User: The target is L-rhamnose mutarotase from Alphaproteobacteria, and my binder is an antibody Fv.

Target sequence: MGDLGLHVSGFVLRVRPGKTEEYKRRHAEIWPEMLRALRASGVVSYDIFLNEPNRMVFGHLFRRHALDPNVPEDPVIIRWRGYMADVLEMAGDQPLREPLEHVFHMEFDTGVHPDAVRDA

Starting binder: VH: QVQLVESGGGLVKPGGSLRLSCAASGFTFSKNPMNWVRQAPGKGLEWVGRIFNKTLSYTTDHAAPVKGRFAISRDDSENTLYLQMNSLKTEDTAVYYCTTYLLIITEDDIRYTAVWGQGTMVTVSS VL: DIQMTQSPSSLSASVGDRVTITCRAGQSIFGTLNWYQQKPGKAPKLLIYAASDLVSGVPSRFSGSGSGTDFTLTISSLQREDFATYYCQQWFEGRSFGGGTKVEIK

The two are predicted to dock like this:
């Protein structure tokens, strides 16, 4: 993972009481411009897991490169943050975000891609 | 090809009930939220309601004028969306459309496209 | 339901004119707004997604702008095929439509 040029991130956000269904609905109708912004920022994959009893969502994503702190945020990200503010617990104008420590990695060589069809 | 086909419209008296169907093909129906939209003759578009997929436990929401009278359901094994209309009123007279959005991801673009059926006419009249 | 006030309700314009249609939401919707074109007897066609994102295959003379509560659809140079009724639709909470704007060619 480290020598493959991929950068892994893990974090936790907290959903406001009574808002877990709305959180899920908004991701089911994710903005295409959010997906374009994520892809442009180098995101390769992104999973979000919900622990509903504790109203926690866990983000797990890979990027092709580390984020450059000197590059301004995409305006779409700022709009998404405002859009989600009534669903997520906030620290000021940002979601209250707890980064997670990466403690284990395992990778097997699969050689199989979902989009690859073996030629006949 | 992606297609939505509504059926079940007709004439019904006020206070009556009617069930509309929407047959879907050409996309993964079970993954997509589905919507009902209506248009009274000579009038504008009015969102009726939507139903989410199994991941969101088929939750629904409705516009205020129909809440409690209309119910949306789906049968993913038959690729069919339903609208059960009860306690019908003359103001429910409209063409009813089913519609959805498909997320299209290519190397060059990421976008939604909208899919609409042809509509089915419901007339509520004495 | 979020109230969507669309104006004008109708307008007449000549081919080549710049046409502007507005939509006002009763609360902030952060840009969660679509624009549709509907011709008589046809299902609506999506033109603009999320306030400003032009749908593929839609002519570049169409553009959308705005955020928060005030949104605009602009047709920079009206063509004969643009005779239609135009609707905004919010999707912040529910999916309510504006009342529509009928564009008539002089």
């Amino acid at each position: 993972m480290g020598d493959l040029g991929l950068h892994v991130s893990g974090f936790v956000l907290r959903v406001r009481p009574g808002k877990t269904e709305e959180y899920k609905r908004r991701h089911a109708e994710i903005w295409p411009e959010m997906l374009r912004a994520l892809r442009a920022s180098g995101v390769v994959s992104y999973d979000i897991f919900l622990n509903e009893p504790n109203r926690m969502v866990f983000g797990h994503l890979f990027r092709r490169h580390a984020l450059d702190p000197n590059v301004p945020e995409d305006p779409v990200i700022i709009r998404w943050r405002g859009y989600m503010a009534d669903v997520l617990e906030m620290a000021g104008d940002q979601p209250l975000r707890e980064p997670l420590e990466h403690v284990f990695h395992m990778e097997f060589d699969t050689g199989v891609h979902p989009d690859a069809v073996r030629d006949a | 090809q992606v297609q939505l086909v509504e059926s079940g419209g007709g004439l019904v008296k006020p206070g009556g009930s009617l069930r509309l169907s929407c047959a879907a093909s050409g996309f993964t129906f079970s993954k997509n939220p589905m919507n009902w939209v209506r248009q009274a003759p000579g009038k504008g578009l009015e969102w009726v309601g939507r139903i989410f997929n199994k991941t969101l436990s088929y939750t629904t929401d409705h516009a205020a004028p129909v809440k409690g009278r209309f119910a949306i359901s789906r049968d993913d094994s038959e690729n069919t969306l339903y609208l059960q209309m009860n306690s019908l009123k003359t103001e429910d007279t409209a063409v009813y459309y089913c519609t959805t959005y498909l997320l299209i991801i290519t190397e060059d673009d990421i976008r939604y496209t909208a899919v609409w059926g042809q509509g089915t006419m419901v007339t509520v009249s004495s | 339901d979020i109230q969507m006030t669309q104006s004008p309700s109708s307008l007449s314009a000549s081919v080549g004119d710049r046409v502007t249609i507005t939509c006002r939401a009763g609360q902030s919707i952060f840009g969660t707004l679509n624009w549709y074109q509907q011709k008589p007897g046809k299902a609506p066609k999506l033109l603009i997604y999320a306030a400003s994102d032009l749908v593929s295959g839609v002519p570049s003379r169409f553009s959308g702008s705005g955020s928060g509560t005030d949104f605009t659809l602009t047709i920079s140079s009206l063509q004969r095929e643009d005779f239609a009724t135009y609707y905004c639709q919010q999707w912040f909470e529910g999916r309510s439509f504006g009342g529509g704007t009928k564009v008539e060619i002089k």

Where does the binder sit?

Advisor: It covers a mostly helical patch of the target, formed by the stretches from Glu21 to Arg39 and from Arg79 to Asp86. The site mixes charged residues, such as Glu29 and Arg36, with the nonpolar surfaces of Trp31, Pro32, Leu35 and Tyr83. All structures and outcomes here are computed predictions, not measurements.

Numbering is sequential along each chain and follows no antibody scheme. Binder residues carry VH or VL, and the rest belong to the target. Each mutant is compared with the parent, meaning the best design so far.

User: Would VH R111G/Y112R with VL F30V hurt the binder's grip?

Advisor: Yes, predicted binding is far weaker, so the parent stays. In the parent, VH Tyr112 hydrogen-bonds to the Ile30 backbone and rests against Pro32, VH Arg111 grazes Pro32, and VL Phe30 covers Gly82 and Tyr83. The mutant cannot be placed reliably, so its contacts are unknown. Glycine might make CDR-H3 too flexible, but no single mutation can be blamed.

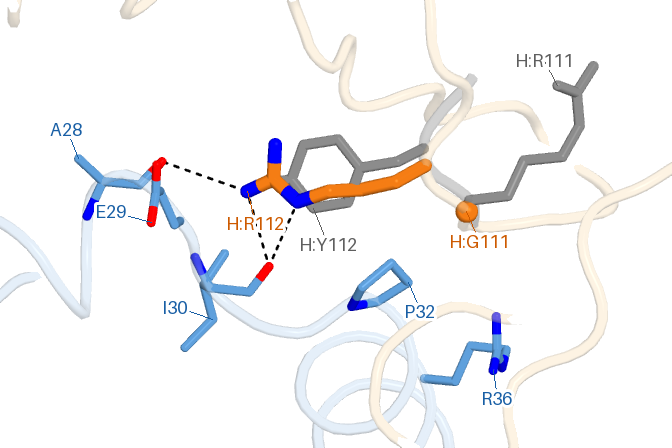
VH Y112R and R111G near target Ala28, Glu29, Ile30, Pro32 and Arg36, with old side chains gray, new ones orange and target residues blue. In every panel, a dashed line is a polar contact in that particular model; the text goes by what most predictions agree on, which may be fewer bonds.

User: I'm thinking about VL D53E. Worth it?

Advisor: Not for binding; no real change is expected, and it is not kept. VL Asp53, in CDR-L2, forms a salt bridge with Arg36 but lies near the similarly charged Glu33. Glutamate keeps the bridge and avoids that close approach, and VH Leu56 gains contact with Ala28. Either acid appears to serve.

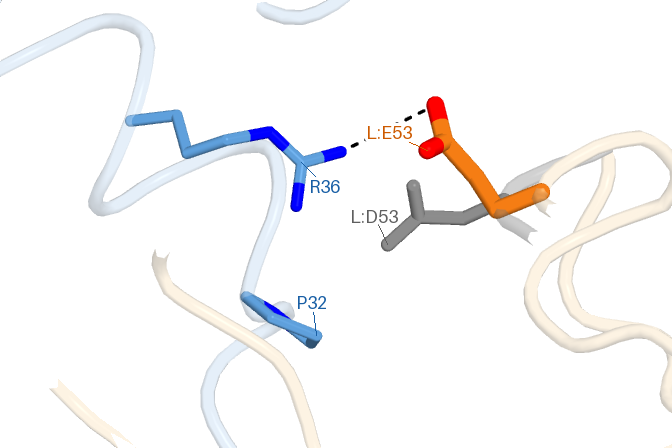
VL D53E beside target Pro32 and Arg36.

User: What would you expect from VH D109S/Y112F with VL R95I?

Advisor: Expect roughly unchanged binding, so the parent stands. VH Phe112 still meets Pro32 but lacks the hydroxyl for bonding to the Ile30 backbone. VL Ile95 gives up a salt bridge to Glu29, and VH position 109 remains marginal. The contacts do not explain why these polar losses cost so little.

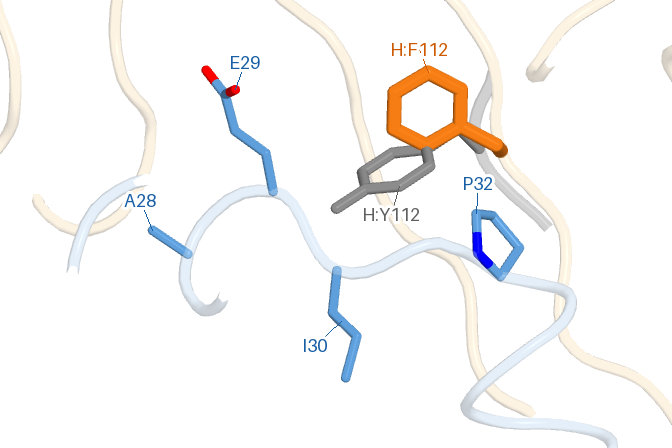
VH Y112F with target Ala28, Glu29, Ile30 and Pro32.

User: Does VH L56I/Y112R with VL F92Y weaken or strengthen the association?

Advisor: It strengthens it in the prediction, and this mutant becomes the parent. In CDR-H3, VH Arg112 keeps the tyrosine's contacts with Ile30 and Pro32, adds a hydrogen bond to the Ala28 backbone and lies along Glu29. Arginine's branched tip is well suited to backbone carbonyls.

In CDR-L3, VL Tyr92 stays against Tyr83 while its new hydroxyl reaches Asp86. VH Ile56 meets Lys24 and Arg25 as leucine does, and VH Thr59 gains a hydrogen bond to Arg25. The added polar contacts plausibly help, though the mutations share the credit.

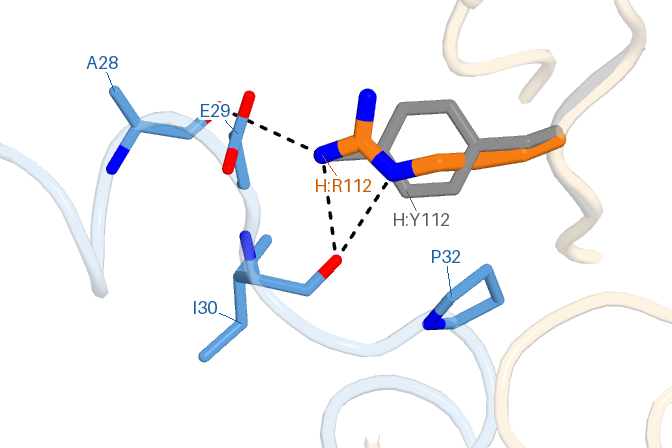
VH Y112R with target Ala28, Glu29, Ile30 and Pro32.

User: Could you say whether VH F52K/T55E with VL Y92W is favorable?

Advisor: No, it is predicted to be strongly unfavorable and is dropped. In the parent's CDR-H2, VH Phe52 lies across Arg25 and Glu29, while VH Thr55 only brushes Lys24. VL Tyr92 engages Tyr83 and Asp86. The mutant has no dependable placement, so I can only infer that losing the flat phenyl ring, the tyrosine hydroxyl or both may contribute.

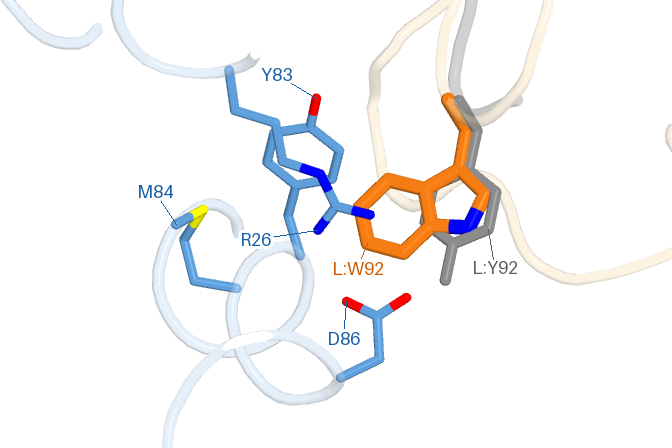
VL Y92W laid onto the parent's pose, near target Arg26, Tyr83, Met84 and Asp86.

User: Would VH I110W with VL T32Y hurt the grip?

Advisor: Yes, modelled binding falls sharply, and neither mutation is kept. VH Ile110 nestles among Pro32, Leu35, Arg36 and Arg39, with a backbone hydrogen bond to Arg36. VL Thr32 sits against Trp31 and Tyr83. Large aromatic rings may overcrowd these close-fitting positions, although the mutant's arrangement is too uncertain to confirm a clash.

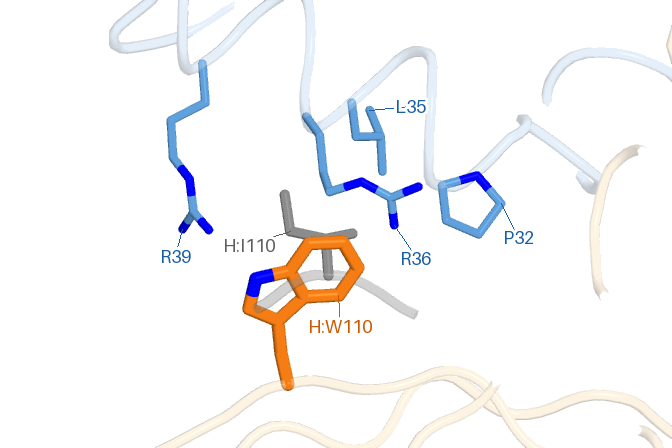
VH I110W laid onto the parent's pose, among target Pro32, Leu35, Arg36 and Arg39.

User: How about VL W91N? Worth it?

Advisor: Probably, yes. A gain in binding is predicted, making this the new parent. VL Trp91, in CDR-L3, leans on Trp31, whereas asparagine only skims Tyr83. Elsewhere, VH Pro33 and VH Arg50 settle against Glu29, and VH Leu103 against Pro32. VH Arg112 loses its Ala28 bond and Glu29 packing, and VH Thr59 loses its Arg25 bond. The smaller residue may let the surrounding loops seat better.

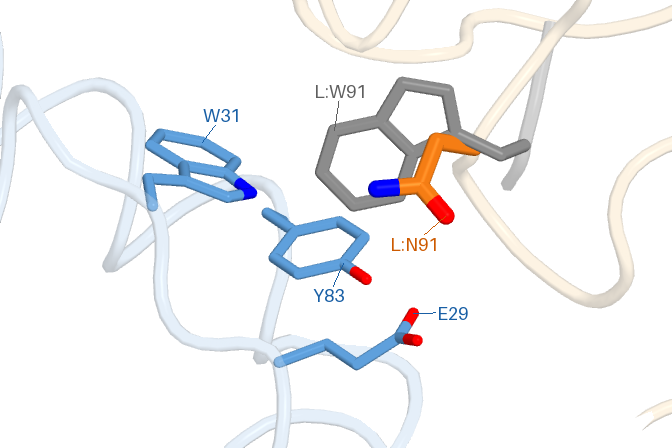
VL W91N with target Glu29, Trp31 and Tyr83.

User: What should I expect if VL G31I is applied?

Advisor: Expect much weaker binding, so the glycine stays. VL Gly31, in CDR-L1, hardly reaches Arg79, while isoleucine presses against both Arg79 and Trp31. Other contacts appear too, but VL Phe30 loses its backbone hydrogen bond to Arg79, and VH Pro33 and VH Arg50 lose their packing against Glu29. A bulky, wholly nonpolar side chain here may shift the binder out of its preferred fit.

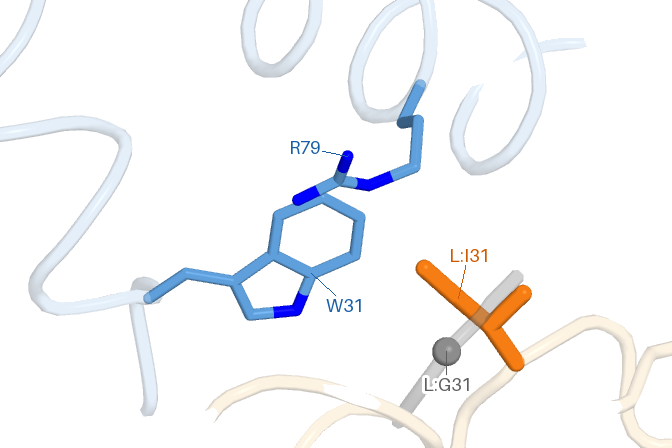
VL G31I beside target Trp31 and Arg79.

User: Does VH F52W with VL G31P/Y92F weaken or strengthen binding?

Advisor: It weakens predicted binding, and the parent is unchanged. VH Trp52 covers Arg25, Ala28 and Glu29 just as phenylalanine does. VL Pro31 now meets Trp31, and the neighboring backbone bond to Arg79 disappears. VL Phe92 stays against Tyr83 but loses the hydrogen bonds to Tyr83 and Asp86. Either the missing hydroxyl or proline's rigid backbone could contribute.

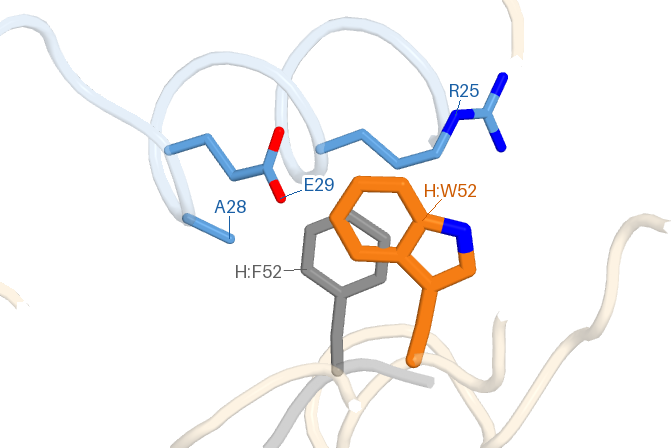
VH F52W with target Arg25, Ala28 and Glu29.

User: Is VH P33S/R111Y with VL F30V a favorable change?

Advisor: Yes, it is computed to be favorable, and all three mutations carry forward. In CDR-H1, VH Ser33 keeps proline's contact with Glu29 and adds a hydrogen bond, which proline cannot donate. VL Val30 preserves phenylalanine's contacts with Arg79, Gly82 and Tyr83, so a ring seems unnecessary there. VH Tyr111, like arginine, only grazes Pro32 and Arg36. VL Tyr49 also gains a hydrogen bond to Arg36. The serine is an appealing explanation, but its effect is not isolated.

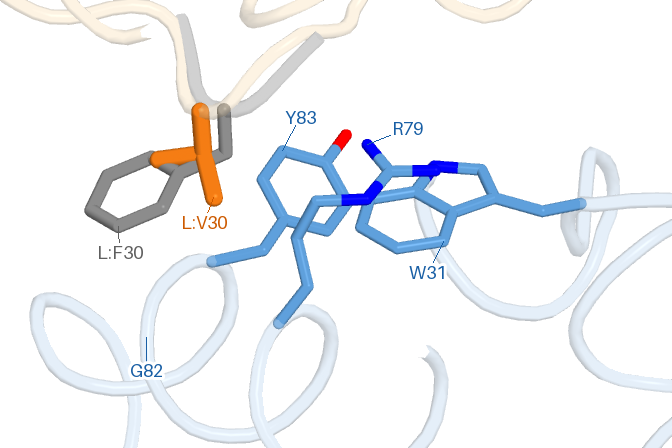
VL F30V with target Trp31, Arg79, Gly82 and Tyr83.

User: Would VH D109Y with VL N91R/Y92W loosen the binder's hold?

Advisor: Yes, weaker binding is predicted, so it is set aside. VL Arg91 turns a faint contact with Glu29 into a salt bridge, while VH Tyr109 loses the aspartate's light touch on Arg36 and Arg39. VL Trp92 holds Tyr83 but not the bond to Asp86, and VL Val30 lets go of Arg79. Since Glu29 already pairs with VH Arg50 and VL Arg95, another arginine may add too little to offset those losses.

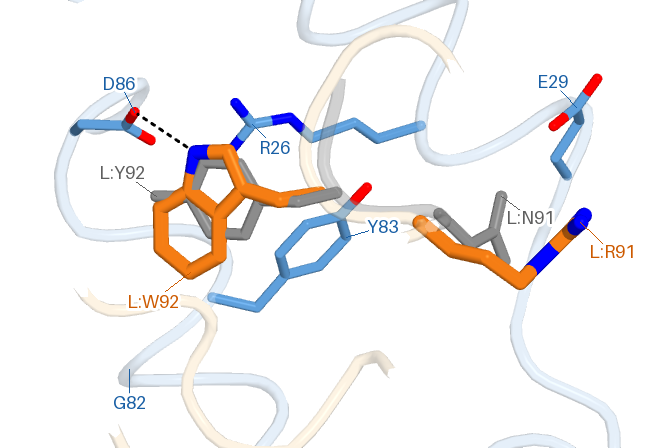
VL N91R/Y92W with target Arg26, Glu29, Gly82, Tyr83 and Asp86.

User: I'm considering VH R50E/I110E with VL R95A. Worth it?

Advisor: Probably not; binding is predicted to fall steeply, and the parent stays. No trustworthy bound structure emerges, but the parent suggests why. The mutations remove the arginines paired with Glu29 and put a like charge beside it. They also replace VH Ile110 with an acid next to the nonpolar Pro32 and Leu35.

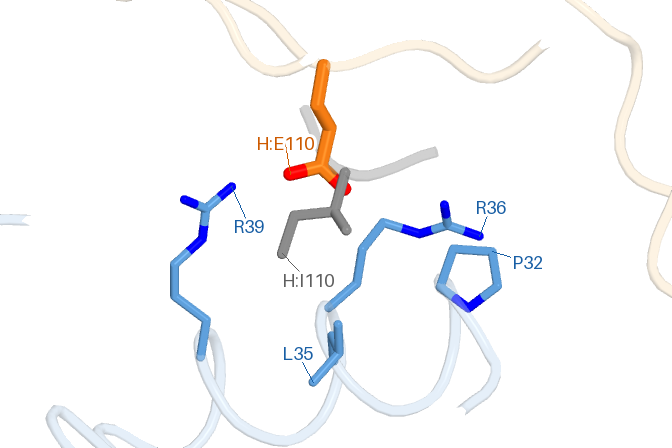
VH I110E laid onto the parent's pose, among target Pro32, Leu35, Arg36 and Arg39.

User: What would you expect from VH Y111S alone?

Advisor: Expect weaker binding, so tyrosine is retained. Both residues merely brush Pro32 and Arg36. Elsewhere, VL Val30 loses its backbone bond to Arg79, while VH Leu103 and VL Tyr92 gain some packing. The local contacts do not explain the drop; perhaps a large side chain here supports the shape of CDR-H3.

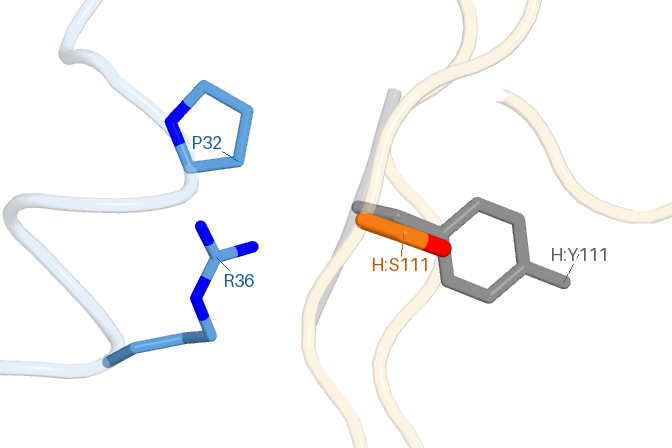
VH Y111S near target Pro32 and Arg36.

User: Does VH T113V with VL G31T weaken or strengthen the association?

Advisor: It strengthens the modelled association, and this mutant becomes the parent. VL Thr31 rests against Arg79, which glycine scarcely reaches, and VL Tyr92 fits more closely against Asp86. VL Val30 loses its Gly82 contact and its backbone bond to Arg79, so that bond seems dispensable. Threonine, smaller and more polar than isoleucine, may fill the space without crowding. VH position 113 has no lasting target contact either way, but the valine could still help indirectly.

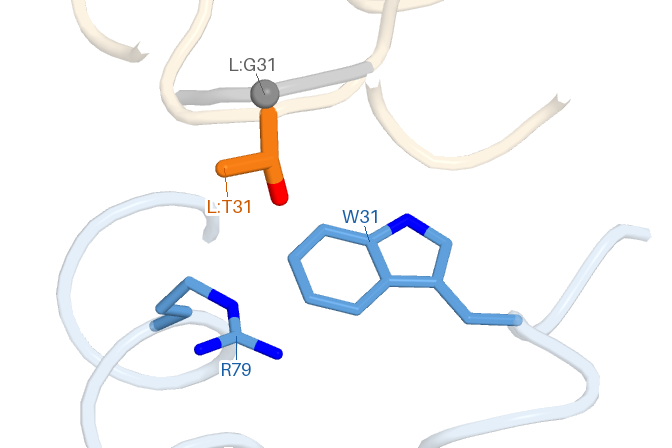
VL G31T beside target Trp31 and Arg79.

User: Could you say whether VL S52D/V55Q is favorable?

Advisor: It is predicted to be neutral and is not kept. Neither CDR-L2 position makes consistent contact with the target, before or after.

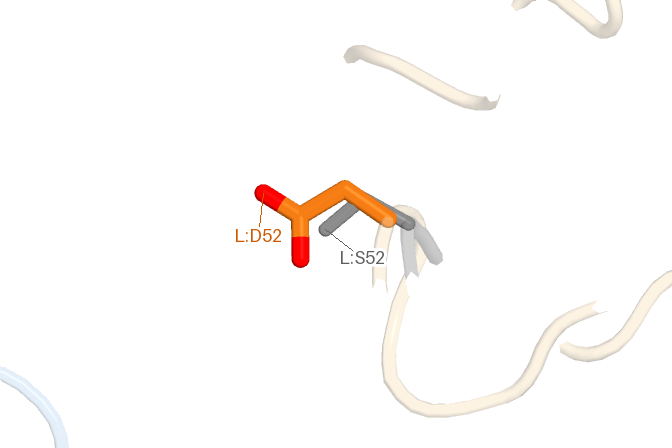
VL S52D, with no target residue close enough to draw.

User: Would VL S52D by itself hurt the grip?

Advisor: No, binding is expected to hold steady, and the parent remains. Aspartate, like serine, does not engage the target. This suggests that the paired mutations are not masking opposite effects.

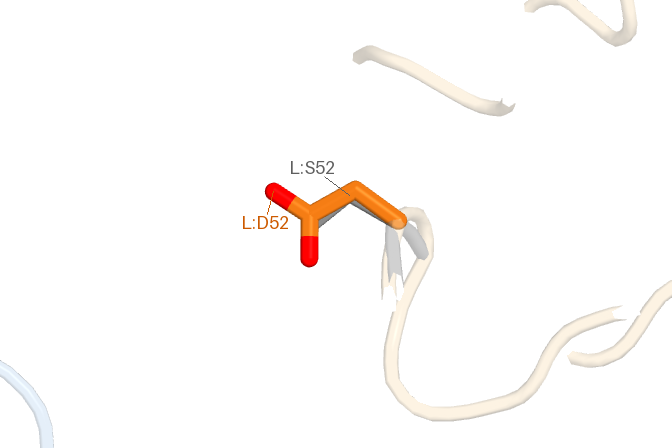
VL S52D as a single mutation, with no target residue within drawing range.

User: Which design comes out best overall?

Advisor: The current parent, which is predicted to bind far better than the start and has a confidently modelled interface. It carries VH P33S/L56I/R111Y/Y112R/T113V and VL F30V/G31T/W91N/F92Y.

Final binder: VH: QVQLVESGGGLVKPGGSLRLSCAASGFTFSKNSMNWVRQAPGKGLEWVGRIFNKTISYTTDHAAPVKGRFAISRDDSENTLYLQMNSLKTEDTAVYYCTTYLLIITEDDIYRVAVWGQGTMVTVSS VL: DIQMTQSPSSLSASVGDRVTITCRAGQSIVTTLNWYQQKPGKAPKLLIYAASDLVSGVPSRFSGSGSGTDFTLTISSLQREDFATYYCQQNYEGRSFGGGTKVEIK

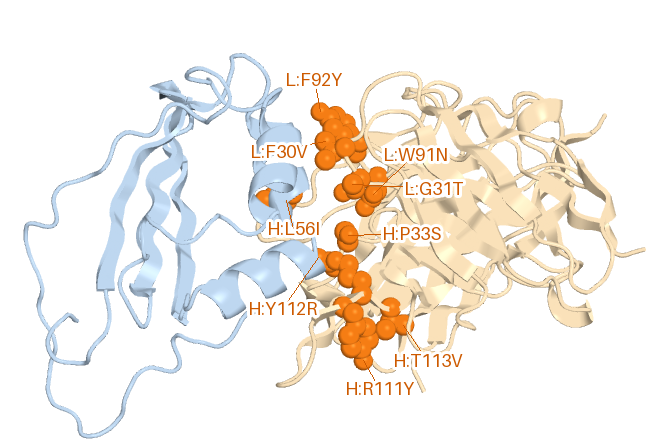
The whole final complex, with the target pale blue, the binder pale orange and side chains that differ from the start as orange spheres.

User: What does this target want from a binder?

Advisor: The predictions favor positive charges and hydrogen-bond donors around Glu29 and the Ile30 backbone, supplied by VH Ser33, VH Arg50, VH Arg112 and VL Arg95, though the last is replaceable in one combination. They favor nonpolar packing on either side, with VH Phe52 and VH Ile56 near Arg25, and VH Leu103 and VH Ile110 near Leu35. Arg36 takes acidic partners at VL position 53 and VH Asp109.

Along Arg79, Tyr83 and Asp86, they favor compact residues at VL positions 30 to 32 and 91, together with VL Tyr92, which offers both a ring and a hydroxyl. At VH position 111, tyrosine is preferred to serine despite little direct contact.

The clearest thing to avoid is isoleucine at VL position 31. The combined mutants also argue, less directly, against acids at VH positions 50 and 110, lysine at VH position 52, large rings at VH position 110 and VL position 32, and replacing VL Tyr92.